The target is an acyl dehydratase from Sulfobacillus: MFDRNFESFNVGDTYISSSRTIRPEDIDIFAEWSGDHYPLHTDETYAKSTRYGERILHGLGTLSISFGLIPLKAPEVIALYGLDHVRFLRPVTIGMAIHVRLVCTNLRHHEQGGIVQVHMTTEDHDGNPLMSAEITMLMRRQS

The starting design is an 82-residue minibinder: DAEKAERKLMKAMSSIDVKKFLEAAEEFLKDNPDAPEKAKELAEKAKKIYEDGDSNSQAGLQEFVKLIQAFEDILQEKNGAV

The predicted pose of the binder on its target:
């Protein structure tokens, strides 16, 4: 998706990523790296007692993995400019295969490049939404 | 059935497709007469975007994204996780 210059984008452009299956190690790595050891994610006994019934991936872990599924190409990407309206719609559990869907919703000029905004949805195998966000990317212009 | 209609609605939202959203929303509201008034209002606004011919324009899609975000807030309140 973000592998070309700003002028090559059109509103409505769509990208669908490859799938990634969530493993127990993905939760444990995120907890250790981020320091977020909340027992809903890290304690099987506690998680079983909750409405979720099992350990779930951190919402921010889902966001991080989702972004990792998006192709970025140097030098076309100048910066991740922002994330807006991030929502965690369904729990992400061990064994789920997830992928991302991007739709370009806005293009505008910026002094330092071109702004490309996309709507991101992280989906399970059946296409049920797990999380969503608006991503704002600063892209290189063609001179 | 109401569950199938909701799934269609969610898929149309994920694809940012105004026409598919309207088709799914009509089916959902028909099968769910007790749907929240907010959901009916959002479907009416999407219908206006479509009837005005804005379903593929930048301005129309930006307006439609705001409607989708309102639905995402509703979904998060019902089923969200941290």
């Amino acid at each position: 998706m973000f592998d070309r210059n700003f002028e090559s984008f059109n509103v409505g452009d769509t990208y669908i990523s490859s799938s990634r299956t969530i493993r127990p190690e993905d939760i444990d790595i995120f907890a250790e790296w981020s320091g977020d050891h909340y027992p809903l994610h890290t304690d099987e006994t506690y998680a079983k007692s909750t409405r979720y019934g099992e350990r779930i991936l951190h919402g921010l872990g889902t966001l991080s993995i989702s972004f990792g599924l998006i192709p970025l190409k140097a030098p076309e990407v100048i910066a991740l400019y922002g994330l807006d309206h991030v929502r965690f719609l369904r729990p992400v559990t061990i064994g789920m295969a997830i992928h991302v869907r991007l739709v370009c919703t806005n293009l505008r000029h910026h002094e330092q490049g071109g702004i490309v905004q996309v709507h991101m949805t992280t989906e399970d195998h059946d296409g049920n939404p797990l999380m969503s966000a608006e991503i704002t990317m600063l892209m290189r212009r063609q001179s | 059935d109401a569950e199938k209609a909701e799934r269609k609605l969610m898929k149309a939202m994920s694809s940012i497709d105004v026409k598919k959203f309207l088709e799914a929303a009509e089916e959902f509201l028909k099968d769910n007469p007790d749907a929240p008034e907010k959901a009916k209002e959002l479907a009416e606004k999407a219908k206006k975007i479509y009837e005005d011919g804005d379903s593929n324009s930048q301005a129309g899609l930006q307006e439609f994204v705001k409607l989708i975000q309102a639905f995402e807030d509703i979904l998060q309140e019902k089923n969200g996780a941290v």

The site spans several target strands and their neighboring loops. The binder's first helix lies by target Thr121, Glu123 and Pro129, its fourth helix runs from target Asn106 to Arg87, and its tail reaches target Tyr52 and Gly59. Every structure and effect on binding here comes from a computer prediction, with nothing measured. Each candidate makes replacements in the binder and is compared with the best design so far.

Q: What do K11R and Q76A do? Binder Lys11 hydrogen-bonds to the backbone of target Asp126, and binder Gln76 to target Arg87.

A: The candidate ranks better, and both replacements stay. Arg11 only grazes the target's Asp126 loop, Ala76 rests against Arg87 without a hydrogen bond, and binder Gln69 gains one to target Glu134. That bond may help, but neither replacement can be credited alone.

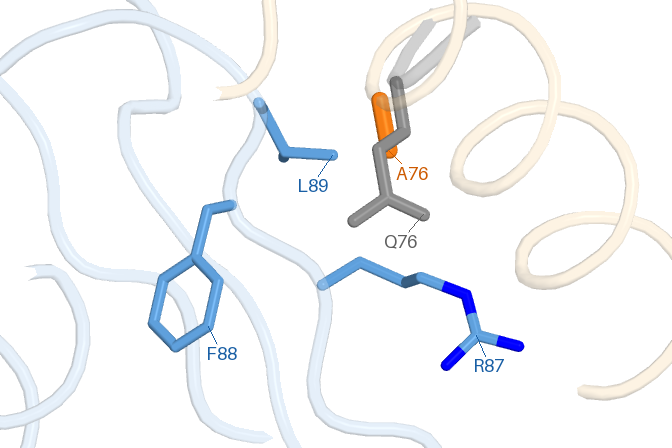
Q76A beside target Arg87, with the old side chain gray, the new one orange and target residues blue. These views use one predicted model apiece and draw its polar contacts as dashes; the text follows the consensus of the predictions, so the two can differ.

Q: What about A76Q with A81W? These binder alanines touch target Arg87 and Tyr52, respectively.

A: The pair ranks worse and is dropped. Gln76 regains its hydrogen bond, while the backbone bond to target Tyr52 moves from binder Gly80 to Trp81. The bulky ring may rearrange the tail unfavorably.

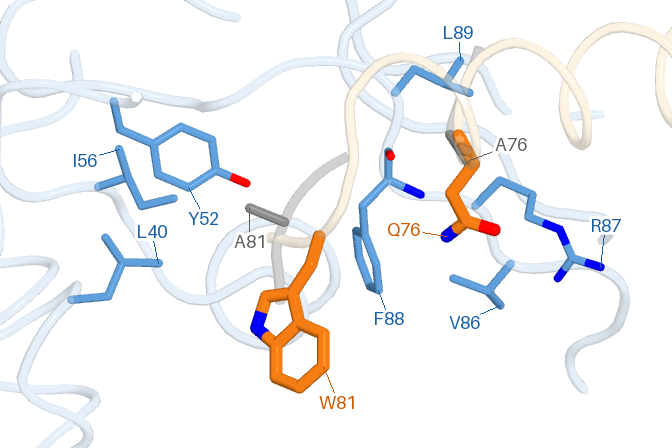
A81W and A76Q near target Tyr52 and Arg87.

Q: How do E72Y and K78W fare in the fourth helix? Glu72 hydrogen-bonds to target His119 and Ser132, while Lys78 brushes target Arg51.

A: They underperform in silico. Tyr72 touches target Leu89 and Ser132 without the glutamate's hydrogen bonds, Trp78 finds no lasting partner, and the binder shifts. Losing a polar anchor is a plausible cause.

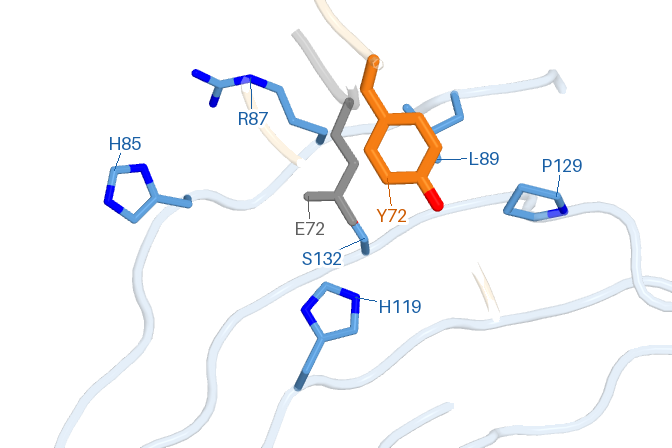
E72Y among target Leu89, His119 and Ser132.

Q: What happens with L61Y and A76I, where binder Leu61 meets target Thr105 and binder Ala76 meets target Arg87?

A: The ranking hardly moves, so neither is kept. Tyr61 extends to target Val11 and Gly12, and Ile76 to target Leu89. Hydrogen bonds lost by binder Glu72, Asp73 and Gly80 may offset the added packing.

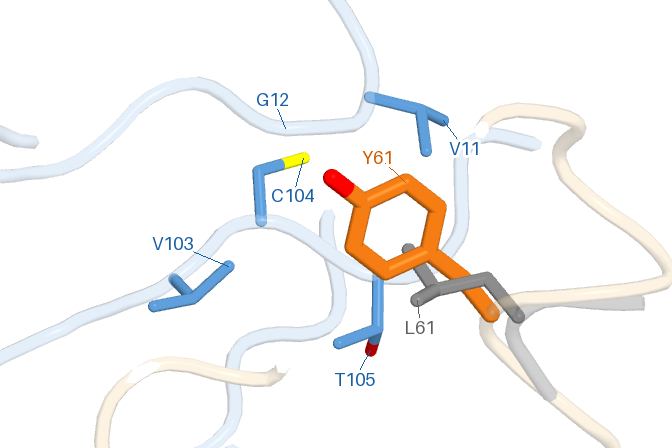
L61Y beside target Val11, Gly12 and Thr105.

Q: And E72K with A81P? Binder Glu72 bonds to target His119 and Ser132, and the tail's Ala81 leans on target Tyr52.

A: The calculation disfavors this candidate and cannot place it reliably. Lysine reverses the charge and cannot accept hydrogen bonds, while proline restricts the backbone, so either could be responsible.

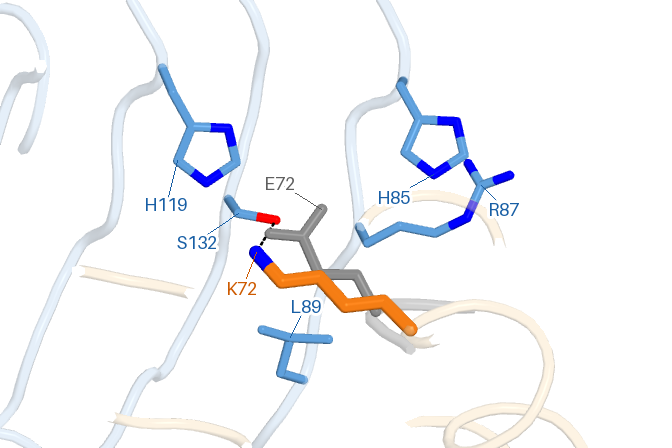
E72K with target Arg87, His119 and Ser132.

Q: Do R7K and I68L matter? Arg7, in the first helix, skims target Asn128, and Ile68, in the fourth, has no consistent target partner.

A: The candidate ranks worse. Lys7 still skims Asn128, Leu68 remains unpartnered, and binder Ala81 picks up target Pro91. The contacts do not explain the decline.

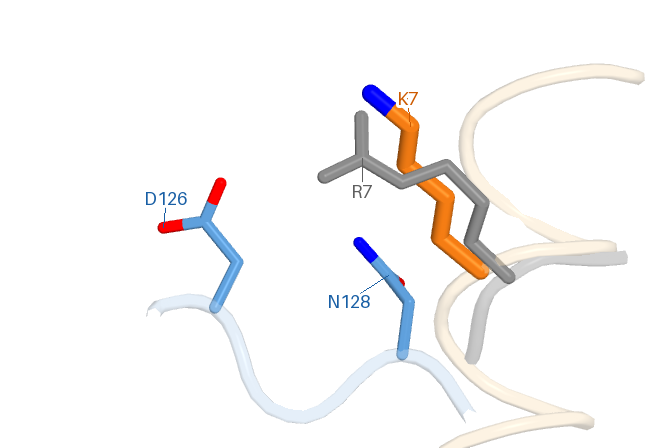
R7K near target Asp126 and Asn128.

Q: What comes of L61F, E72Y and D73A together? Leu61 touches target Thr105, Glu72 bonds to target His119 and Ser132, and Asp73 bonds to target His85 and forms a salt bridge with target Arg87.

A: The trio underperforms in silico. Phe61 reaches target Val11, and Tyr72 and Ala73 lie against Arg87, but the acids' polar bonds disappear, as does binder Gln58's bond to target Leu107. Packing seems a poor substitute for acids beside a positively charged arginine.

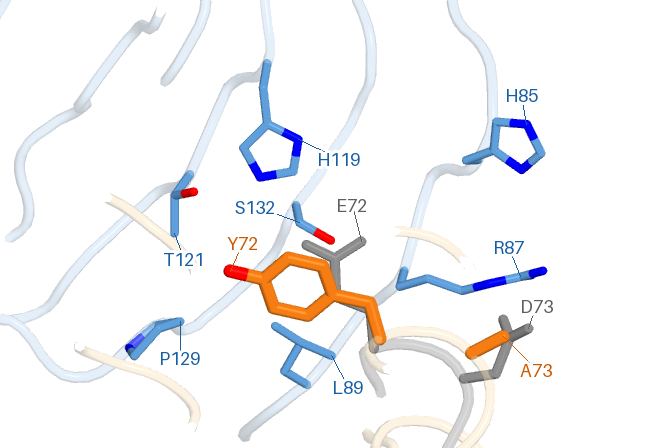
E72Y and D73A facing target His85, Arg87 and His119.

Q: What if Q58N and Q62S shorten the binder glutamines touching target Asn106? Gln58 also hydrogen-bonds to that residue and to the backbone of target Leu107.

A: This ranks worse. Asn58 just brushes target Val11, and Ser62 loses regular contact. Both remain polar, so the likely problem is reach.

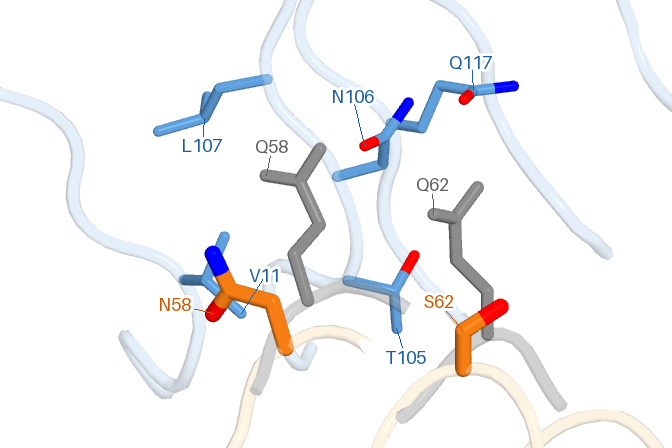
Q58N and Q62S near target Val11, Asn106 and Leu107.

Q: How do R11D, L61N and E72D compare? Arg11 grazes the target's Asp126 loop, Leu61 meets target Thr105, and Glu72 bonds to target His119 and Ser132.

A: They are disfavored by the calculation, despite a salt bridge from Asp11 to target Arg101. Asn61 makes only faint contact, and Asp72 bonds to Ser132 but no longer to His119. Negative charge at position 72 may be insufficient without glutamate's length.

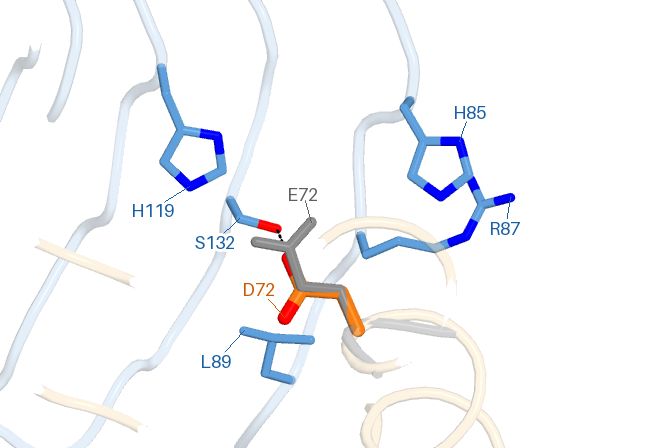
E72D beside target Arg87, His119 and Ser132.

Q: What about M10L with E72Q? Binder Met10 sits against target Pro129, while Glu72 links to target His119 and Ser132.

A: The pair ranks worse. Leu10 keeps the proline contact, but Gln72 loses the His119 bond while retaining the one to Ser132. Since glutamine matches glutamate in length, the carboxylate itself may matter, though M10L could contribute.

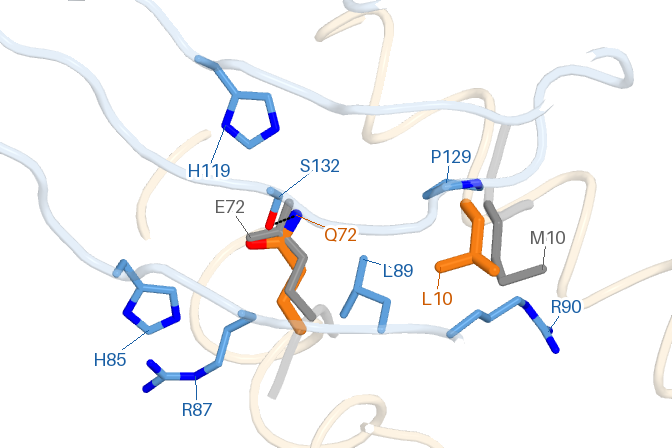
E72Q and M10L with target His119, Pro129 and Ser132.

Q: What follows from Q58I plus E72K? Gln58 hydrogen-bonds to target Asn106 and Leu107, and Glu72 to target His119 and Ser132.

A: This candidate ranks far worse, with no dependable placement on the target. Neither new side chain can accept a hydrogen bond, so the fourth helix probably loses anchoring at both positions.

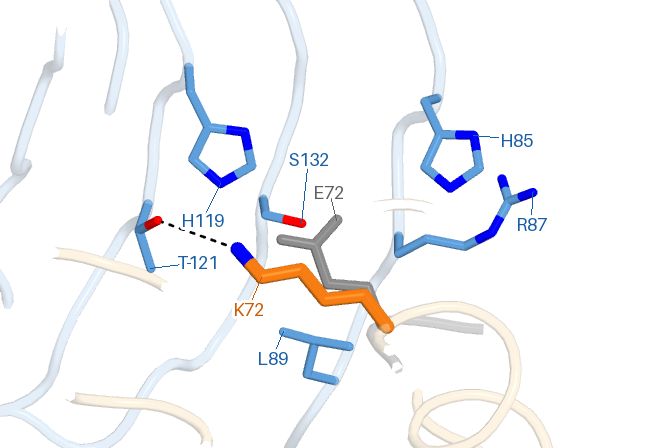
E72K near target His85, His119 and Ser132.

Q: How do Q58V and A76Y do? Gln58 bonds to target Asn106 and Leu107 and touches target Val11, while Ala76 lies against target Arg87.

A: They underperform in silico. Val58 retains only the Val11 contact, and Tyr76 stays against Arg87. Binder Gln62 gains hydrogen bonds to target Thr105 and Asn106, apparently too little compensation.

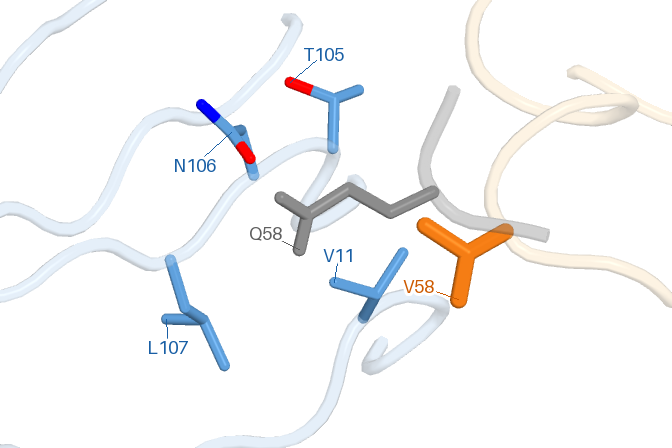
Q58V beside target Val11, Asn106 and Leu107.

Q: What do I16M and L61M change? Ile16, in the loop after the first helix, touches target Val103 and His119, and Leu61 touches target Thr105.

A: The calculation favors them, and both join the best design so far. Met16 keeps the same partners, and Met61 adds target Val11. Binder Val82 regains a backbone bond to target Gly59, while binder Gln69 loses its bond to target Glu134. Flexible methionines may fit this surface well, since reaching Val11 brings no overall gain in the candidates with tyrosine or phenylalanine at 61.

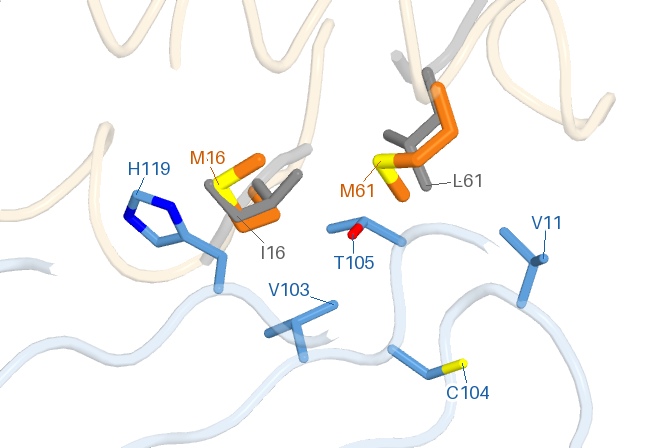
L61M and I16M with target Val11, Val103, Thr105 and His119.

Q: What about L75F, A81G and V82F near the binder's end? Leu75 grazes target Leu89, Ala81 touches target Tyr52 and Pro91, and Val82 bonds backbone to backbone with target Gly59.

A: This outperforms the best design so far in silico, and all three carry forward. Phe75 still only grazes Leu89, but Gly81 forms a backbone bond with target Phe88. Phe82 keeps the Gly59 bond and nestles against target Tyr38, Leu40, His41 and Tyr52. Glycine's flexibility may let the ring settle into this largely aromatic patch.

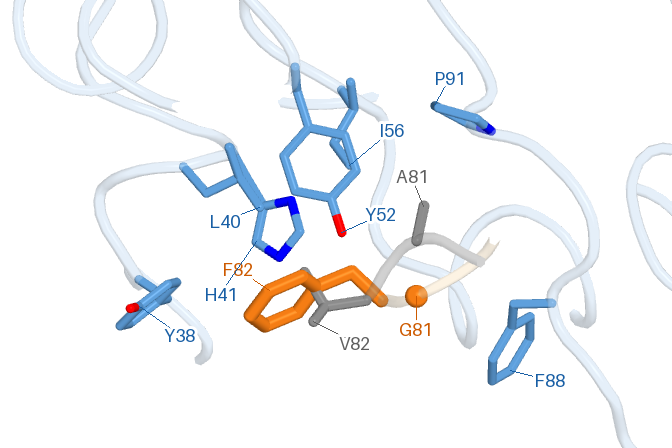
V82F and A81G among target Tyr38, Leu40, His41 and Phe88.

Q: How do S14A and S15H fare in the first helix? Ser14 touches target Thr121 and hydrogen-bonds to target Glu123, while Ser15 skims target Arg101 and Val103.

A: They rank better and are kept. Ala14 holds the Thr121 contact without the hydrogen bond, and His15 lies against Arg101. That fuller contact, or alanine's preference for helices, may explain the gain.

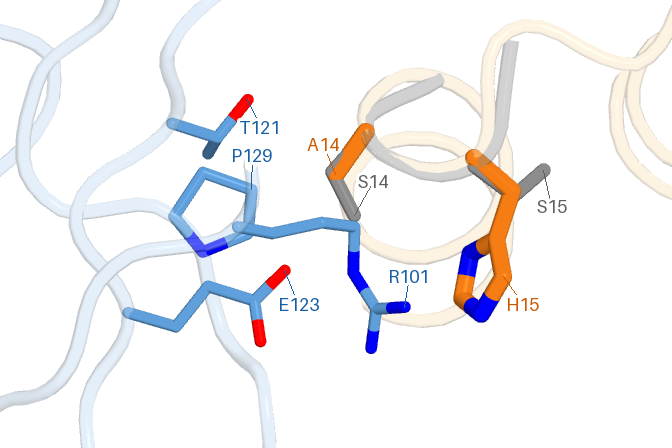
S14A and S15H beside target Arg101, Thr121 and Glu123.

Q: And K45E, D52S and N79H? Lys45 and Asp52, in the third helix, have no regular target contacts, while Asn79 lightly touches target Arg51, Leu89, Arg90 and Pro91.

A: The ranking is about level, and none is adopted. His79 remains peripheral, which fits the outcome, although binder Gly80 loses its backbone bonds to the target.

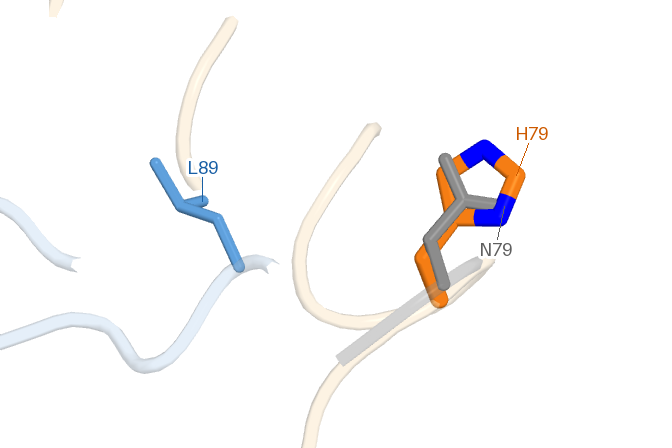
N79H near target Leu89.

Q: What happens with Q69H and F82V? Gln69 touches target His85 and bonds to it through the backbone, while Phe82 meets target Tyr38, Leu40, His41 and Gly59.

A: The candidate ranks about the same and is set aside. His69 hydrogen-bonds to target Glu134, and Val82 contacts target Ile56, Gly59 and Phe88. Either the replacements offset each other or the phenylalanine matters less than its contacts suggest.

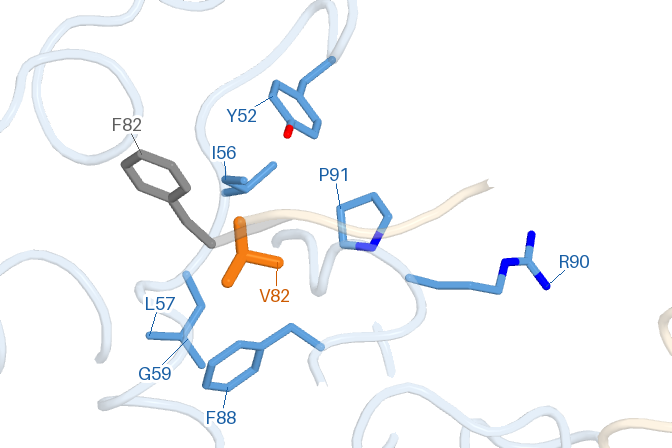
F82V with target Ile56, Gly59 and Phe88.

Q: What if A14L and H15Y enlarge the binder residues touching target Thr121 and Arg101, respectively?

A: The calculation strongly disfavors this. Leu14 spreads onto target Glu123, Gly127 and Pro129, and Tyr15 stays on Arg101. Binder Arg11 loses contact with target Gly127, suggesting that the extra bulk disturbs how the helix sits.

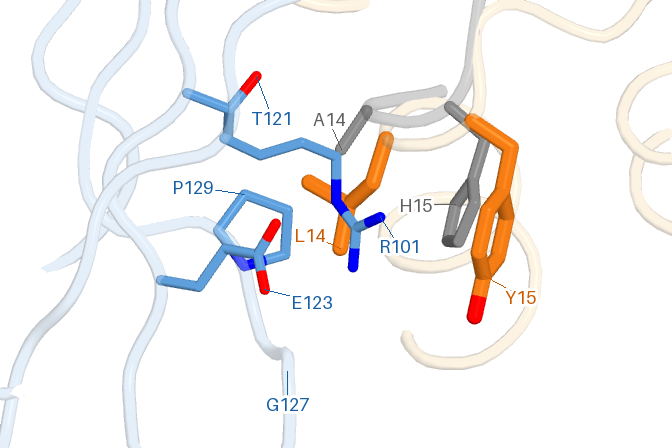
A14L and H15Y near target Arg101, Thr121 and Pro129.

Q: How do I68K and G80T compare? Ile68 brushes target His119, and the Gly80 backbone hydrogen-bonds to target Arg51 and Tyr52.

A: They rank far worse, and the binder's position becomes uncertain. Lysine may put a charge in a sheltered spot, or threonine may resist a tail shape that glycine allows.

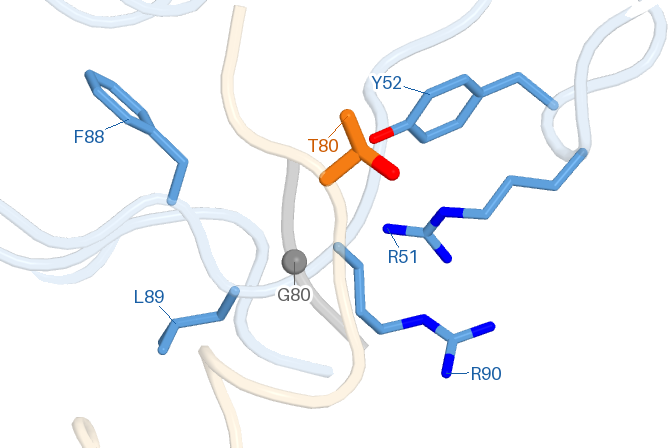
G80T, laid onto the earlier design's pose, near target Arg51 and Tyr52.

The best design overall carries K11R, S14A, S15H, I16M, L61M, L75F, Q76A, A81G and V82F. It ranks far better than the start, and its interface is predicted with confidence.

Its sequence is: DAEKAERKLMRAMAHMDVKKFLEAAEEFLKDNPDAPEKAKELAEKAKKIYEDGDSNSQAGMQEFVKLIQAFEDIFAEKNGGF

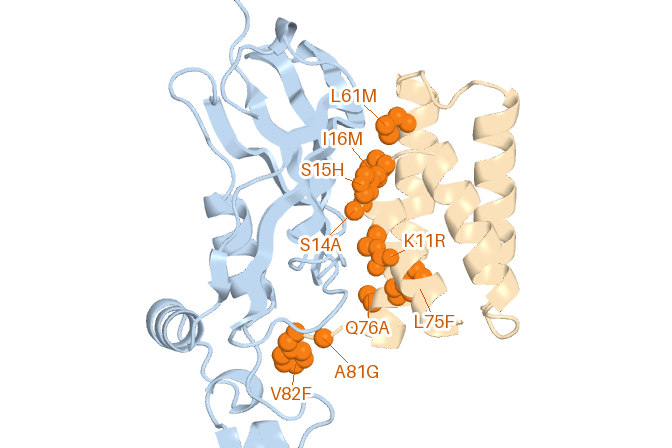
The whole final complex, with the target pale blue, the binder pale orange and side chains that differ from the start as orange spheres.

What this target wants is inferred from replacements made in groups, but the predictions consistently favor polar anchors on the binder's fourth helix. Gln58 reaches target Asn106 and Leu107, Glu72 bonds to target His85, His119 and Ser132, and Asp73 pairs with target Arg87. Every candidate that alters one of these ranks worse.

Around those anchors, the predictions favor flexible hydrophobic side chains at binder positions 16 and 61, alanine at 14 and 76, and histidine at 15 against target Arg101. In the tail they favor glycines at 80 and 81, followed by a hydrophobic residue that need not be aromatic. They argue against shortening Gln58 or making it nonpolar, changing the length or charge of Glu72, enlarging 14 and 15 together, and combining lysine at 68 with threonine at 80.